The target was a type II toxin-antitoxin system HigB family toxin from Burkholderiaceae.

Target sequence: MRAAPSSMEQAYHTLFPNWEQGVIQCMQCIRSRLTMKVHGLDKLDGFVSKHPPARAWINAWLADARDAKWLSSHDIKFRYPTASFLAGNRVIFNVKGNDYRMVSNVAYRMGIVVVTWIGTHAEYSKINWEVRQNEASSR

Starting minibinder: DEEYESEYDGVFEIMLEFEEILEKQPEKMLEAYAFFIEKFKEAGQDELYESFVEFYEEAKEIFKEFAEQ

The two are predicted to dock like this:
């Protein structure tokens, strides 16, 4: 059974005669006004406990991310020029210079950042991150 | 072959599919949030559920501003 338009959709048609273009512009405006939501904070808390020198950088990054409107990887690269960008919207940040790596996944259109892993440079080098890239591309 | 896995891997793969859809059809943004809100509620993932609900409610408030113009 096909659902009827919602009451919000009906109201939108009344207020915007070219509602299809108006809805597109409305959703783009809404997204541009929203800041990122950050998940995976438990990984950051655990890492700072083991590696206190990372605390200041991680706290600054969290403040930046929560206030950011990262709409594309360009916005991240502008603020974090040493970041690496892999397939599947995976972003690798250099924490405290080259001491540590923080791995995240970013959904730019939905405004979500997920911290999935953080560790020392040596620990990062032992993991095969390319397998995830291949799997993402095949889906 | 890989030892690393994230509790978010499965859900993020679906998010990537929506990211591609939203690139071409940005008007489906609220539908995407509603989908994930329902899935997180079903899975008992409280933190993600609350985050997506907050985002969705903020988006609805901005939409109401447009409707009042």
């Amino acid at each position: 059974m096909r659902a009827a338009p919602s009451s919000m959709e009906q109201a939108y048609h009344t207020l915007f005669p070219n509602w299809e273009q108006g809805v597109i512009q409305c959703m783009q405006c809404i997204r541009s006004r929203l800041t990122m939501k950050v998940h995976g904070l438990d990984k950051l808390d655990g890492f700072v406990s083991k590696h206190p020198p990372a605390r200041a950088w991680i706290n600054a990054w969290l403040a930046d991310a929560r206030d950011a409107k990262w709409l594309s990887s360009h916005d991240i690269k502008f603020r974090y020029p040493t970041a690496s960008f892999l397939a599947g919207n995976r972003v690798i940040f250099n924490v405290k210079g080259n001491d540590y790596r923080m791995v995240s996944n970013v959904a730019y259109r939905m405004g979500i950042v997920v911290v999935t892993w953080i560790g020392t440079h040596a620990e990062y080098s032992k993991i095969n991150w390319e397998v995830r890239q291949n799997e993402a591309s095949s889906r | 072959d890989e030892e690393y896995e994230s509790e978010y891997d499965g859900v993020f793969e679906i998010m990537l599919e929506f990211e591609e859809i939203l690139e071409k059809q940005p008007e489906k943004m609220l539908e995407a949030y509603a989908f994930f809100i329902e899935k997180f509620k079903e899975a008992g993932q409280d933190e993600l559920y609350e985050s997506f609900v907050e985002f969705y409610e903020e988006a609805k408030e901005i939409f109401k501003e447009f409707a009042e113009q």

All structures and binding effects were computed predictions, not measurements.

Trial 1 made P26G/F52P in the starting design, the first baseline. The binder's loop residue Pro26 had grazed target Met27, and Phe52 in helix 3 had rested on target Met110 and Ile112. Applied to the baseline, the pair was predicted to strongly disfavor binding. No reliable pose emerged. Proline may have broken the helix, or glycine loosened the loop.

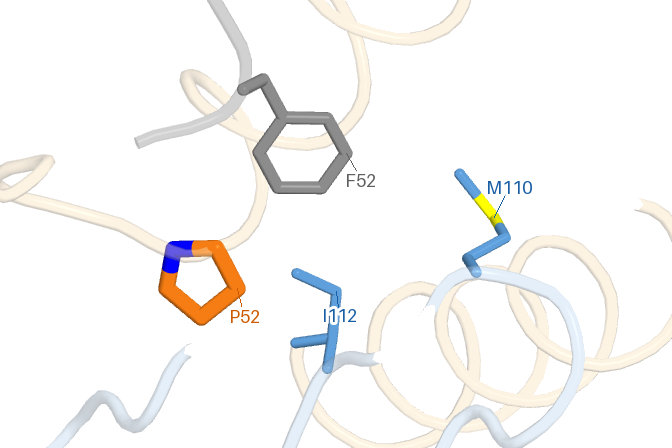
F52P laid onto the earlier pose beside target Met110 and Ile112, with the old side chain gray, the new one orange and target residues blue. Each close-up shows one of several predicted models, with close polar atoms joined by dashes; the text counts only contacts that most of the models share.

Trial 2 made E19G/L22A in helix 1. Glu19 had lain against target Ala107 to Arg109 and hydrogen-bonded to the backbone of Tyr108, Arg109 and Met110; binder Leu22 had touched target Arg109. Grafting the pair onto the baseline greatly loosened its predicted grip. The binder could not be placed confidently, perhaps because both side chains had been cut back from the same target loop.

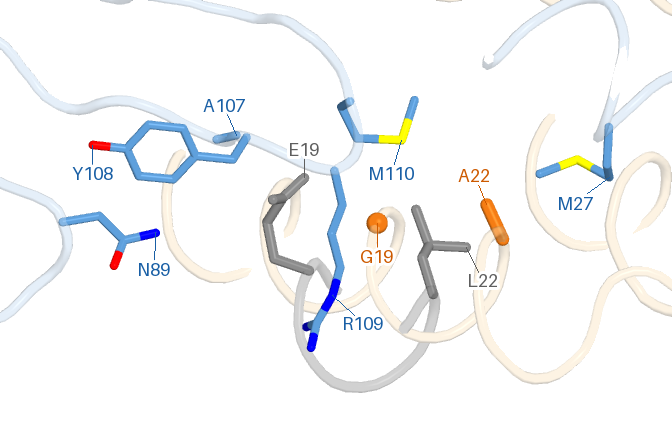
E19G/L22A beside target Met27, Asn89 and Ala107 to Met110.

Trial 3 made Y4I in the N-terminal loop. Tyr4 had contacted target Thr116, Trp117 and Trp129 and hydrogen-bonded to the Thr116 backbone. Should the binder carry Y4I, its affinity was expected to fall sharply. No dependable pose remained, plausibly because isoleucine offered neither an aromatic ring nor a hydroxyl.

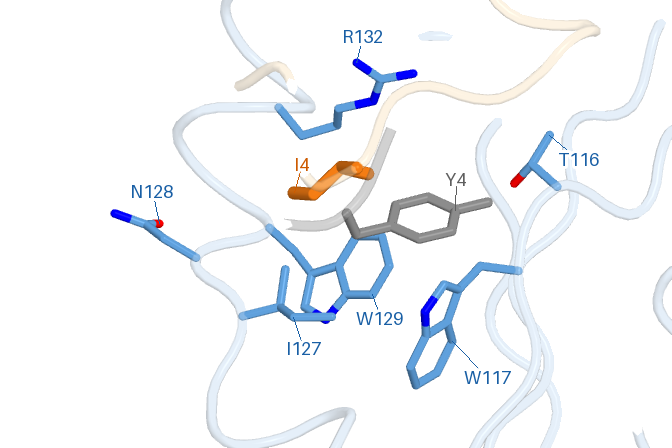
Y4I near target Thr116, Trp117 and Trp129.

Trial 4 made E2D in the same loop, where Glu2 had brushed target Asn128. After the edit, predicted affinity was lower. Asp2 held no steady contact, though losing so faint a touch hardly explained the drop.

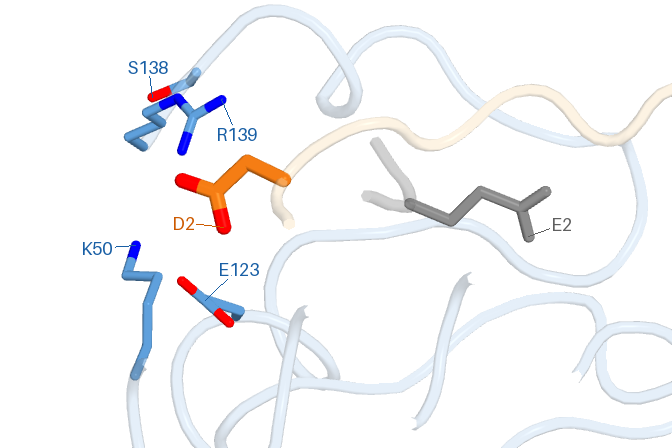
E2D with target Lys50, Glu123, Ser138 and Arg139, the old binder laid onto the new pose.

Trial 5 made E47Q/L48H in helix 3. Glu47 had skimmed target His39, and Leu48 had leaned on it. Carrying both edits, the binder was predicted to attach less firmly. His48 still met that histidine while Gln47 had no steady partner, and elsewhere binder Glu20 gained a salt bridge to target Arg139. Position 48 may have preferred a nonpolar side chain, but the edits were not separated.

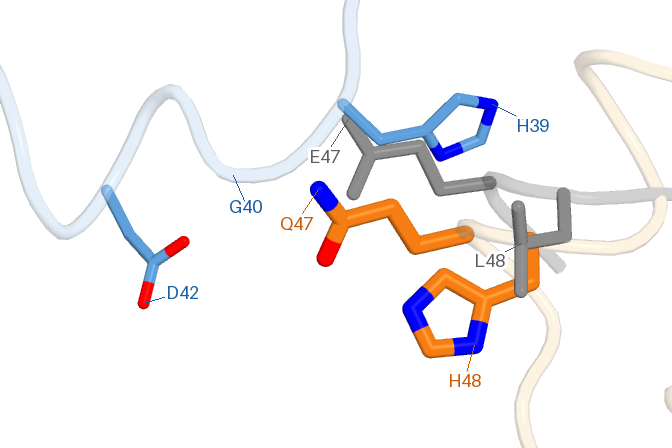
E47Q/L48H beside target His39, Gly40 and Asp42.

Trial 6 made E19D, shortening the glutamate that had hydrogen-bonded to the backbone of target Tyr108 to Met110. Predicted binding after the edit was improved, and this became the baseline. Asp19 kept the same contacts, while binder Phe12 traded target Asn89 and Ala107 for Val114, and binder Leu30 reached target Trp19. A shorter, less flexible side chain may have seated helix 1 better against the loop.

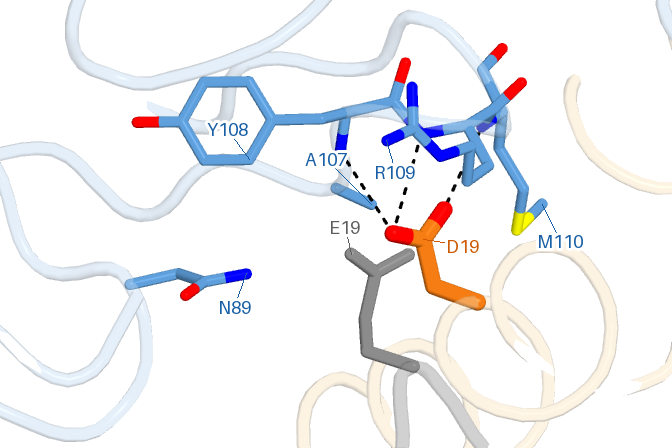
E19D beside target Asn89 and Ala107 to Met110.

Trial 7 made F36S in helix 2. Phe36 had touched target Met110 in the starting design but had no steady contact in the baseline. Applied there, the edit was predicted to strongly disfavor binding. Ser36 had no steady contact either, and binder Tyr4, Leu48 and Ser51 each lost some packing. The ring probably supported the binder's own fold.

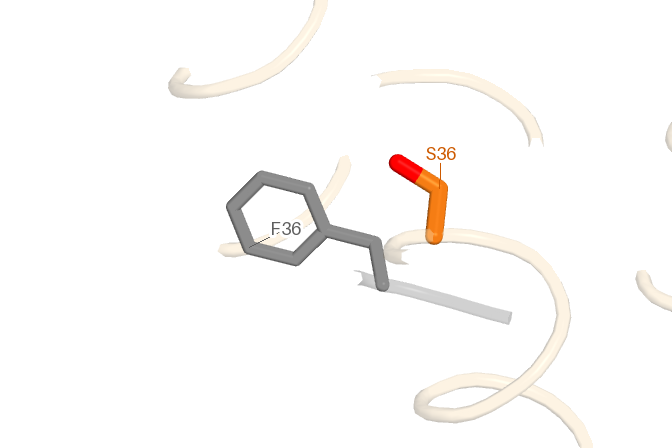
F36S, the old binder laid onto the new pose, with no target residue close enough to draw.

Trial 8 made F66Q near the end of helix 3, where Phe66 had no consistent target partner in the baseline. Grafting it on loosened the modelled grip considerably. Gln66 only grazed target Cys26, Cys29 and Arg33, and the pose shifted. A polar amide may have suited this partly nonpolar surface poorly, though local contacts left the size of the loss unexplained.

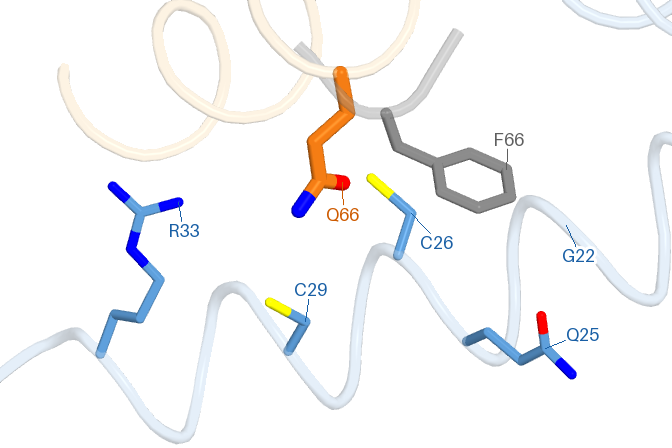
F66Q near target Cys26, Cys29 and Arg33.

Trial 9 made F18V/F52S, replacing rings in helices 1 and 3 that had both pressed on target Met110. Should the binder carry both, its affinity was expected to fall. Val18 kept its contact, but Ser52 merely brushed target Ile112. The pose moved, and binder Asp19 lost its hydrogen bond to the target Met110 backbone. Thinner hydrophobic cover around that methionine was a likely cause.

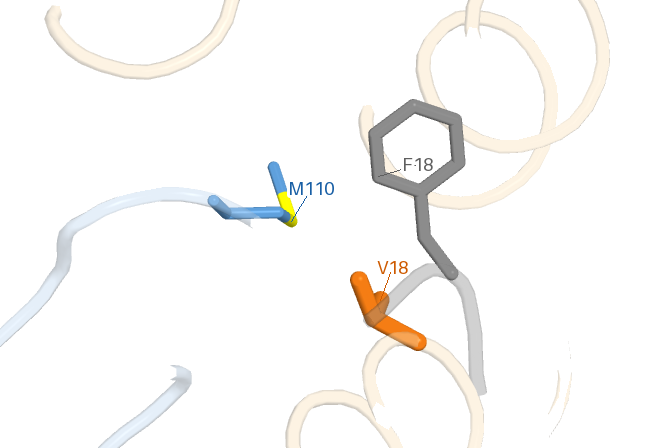
F18V beside target Met110.

Trial 10 made K60R/I62V in helix 3. Lys60 had lightly touched target Met8, and Ile62 had sat against target Cys26, Cys29, Ile30 and Arg33. After the edits, predicted affinity was about the same, and the baseline stayed. Val62 kept those partners, and Arg60 skimmed target Met8 and Tyr12. Preserving charge and hydrophobic character apparently sufficed.

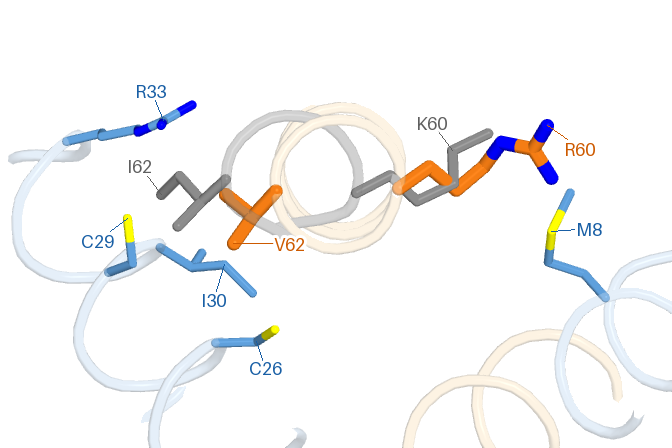
K60R/I62V with target Met8, Cys26, Cys29, Ile30 and Arg33.

Trial 11 made L48F/F55L in helix 3. Leu48 had contacted target His39 and Val114, and Phe55 had contacted target Ile30, Leu34 and Met110. Carrying the pair, the binder was predicted to attach more firmly, and it became the baseline. Phe48 kept the same partners, while Leu55 settled on target Lys37. In the shifted pose, binder Glu2 gained a backbone hydrogen bond with target Lys126. Moving bulk along the helix may have improved the overall fit, but neither edit could be credited alone.

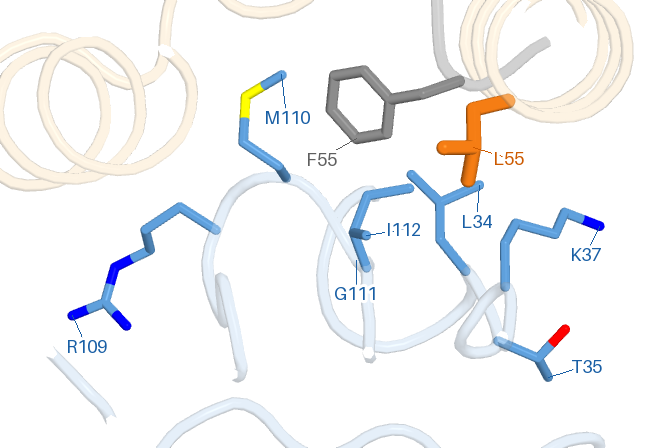
F55L among target Leu34, Thr35, Lys37 and Arg109 to Ile112.

Trial 12 made P26L/E65A. Pro26 had grazed target Met27, and Glu65 in helix 3 had formed a salt bridge with target Arg33. Predicted binding after the pair was greatly reduced. No trustworthy pose was found; losing the loop's rigidity, the salt bridge or both could have been responsible.

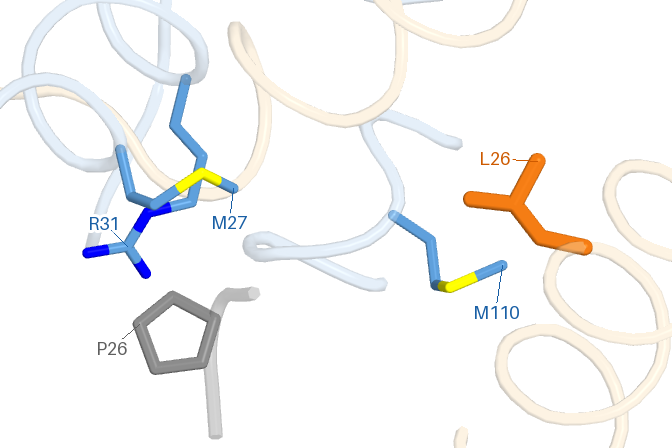
P26L laid onto the earlier pose near target Met27, Arg31 and Met110.

Trial 13 made D19N/I62L. Asp19 had hydrogen-bonded to the backbone of target Tyr108 to Met110, and Ile62 had touched target Ile30 and Arg33. Applied to the baseline, the pair was predicted to be roughly binding-neutral and was not kept. Leu62 retained both partners, whereas Asn19 touched and hydrogen-bonded to only target Arg109. The pose shifted, binder Tyr8 bonded to the target Val115 backbone, and binder Met15 reached target Ala107 and Met110, possibly offsetting the lost bonds.

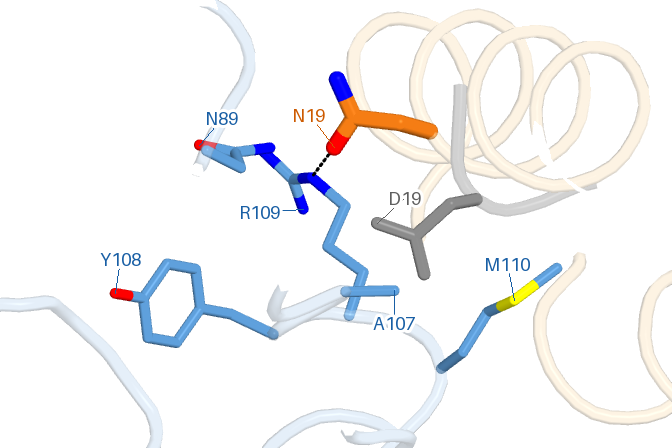
D19N beside target Asn89 and Ala107 to Met110.

Trial 14 made P26W alone, replacing the loop proline that had brushed target Met27. Grafting it onto the baseline greatly loosened the predicted grip. Yet Trp26 lay against target Met27, Gln28, Arg31 and Arg109, so contacts did not explain the loss. Proline probably set the turn between helices 1 and 2, consistent with the paired glycine and leucine edits.

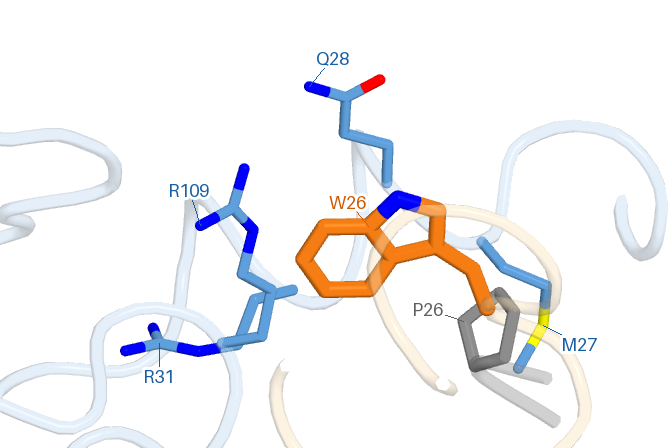
P26W with target Met27, Gln28, Arg31 and Arg109.

Trial 15 made K24G at the end of helix 1, where Lys24 had no lasting target contact. Should the binder carry it, affinity was expected to hold about steady, and the baseline stayed. Gly24 also lacked a steady contact, and the helix end presumably tolerated its flexibility.

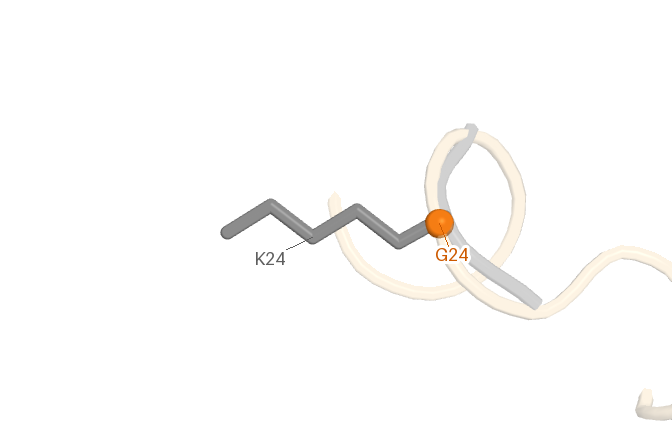
K24G, the old binder laid onto the new pose, with no target residue near enough to show.

Trial 16 made F12L/E47G. Phe12 in helix 1 had covered target Asn89 and Asn105 to Ala107, and Glu47 had skimmed target His39. After the edits, computed affinity was about the same, and they were not kept. Leu12 met target Asn105 and Val114, Gly47 still grazed target His39, and binder Leu55 gained target Leu34 and Ile112. This repacking may have made up for the missing ring.

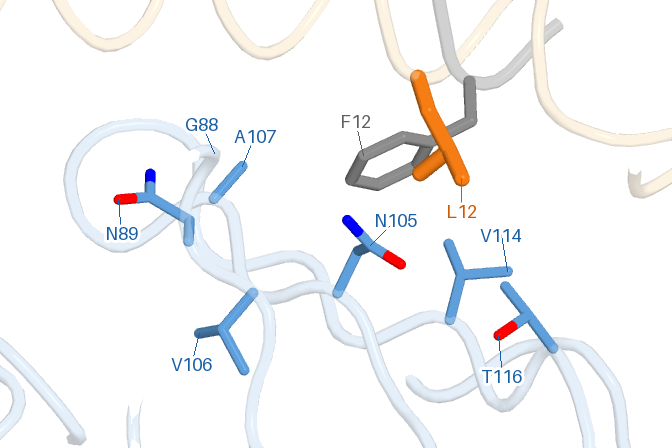
F12L among target Asn89, Asn105 to Ala107 and Val114.

The best design came from trial 11 and carried E19D/L48F/F55L. It was predicted to bind far better than the start, with a confidently modelled interface.

Final sequence: DEEYESEYDGVFEIMLEFDEILEKQPEKMLEAYAFFIEKFKEAGQDEFYESFVELYEEAKEIFKEFAEQ

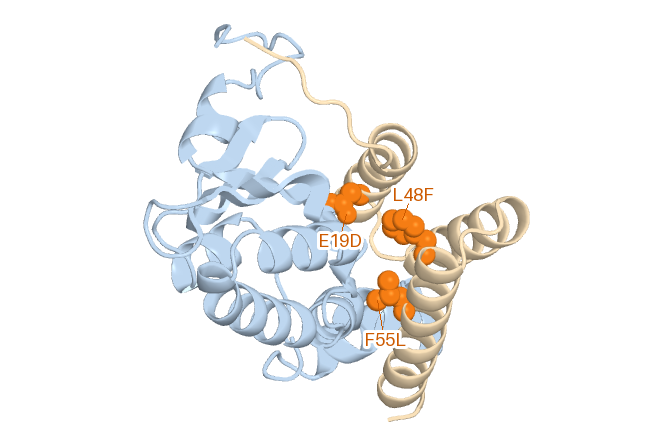
The final complex, with the target pale blue, the binder pale orange and the E19D/L48F/F55L side chains as orange spheres.

The predictions favored a binder with tyrosine at position 4 against target Thr116, Trp117 and Trp129, and a short polar residue at 19 facing the target's Tyr108 to Met110 loop. Aspartate outperformed glutamate there, and asparagine held level alongside I62L. They also favored aromatic residues at 36 and 52 around target Met110, and the combination of Phe48, on target His39 and Val114, with Leu55, on target Lys37. Binder Phe66 and an aliphatic residue at 62 covered the target helix spanning Cys26 to Arg33, with Glu65 adding a salt bridge. Position 12 accepted leucine for phenylalanine in a paired edit.

The predictions disfavored replacing binder Pro26, shortening Glu2 and putting polar residues at 36 or 66. On the weaker evidence of paired edits, they also disfavored cutting 19 and 22 back to glycine and alanine, histidine at 48, and serine or proline at 52. Residues with little target contact were not necessarily free to change.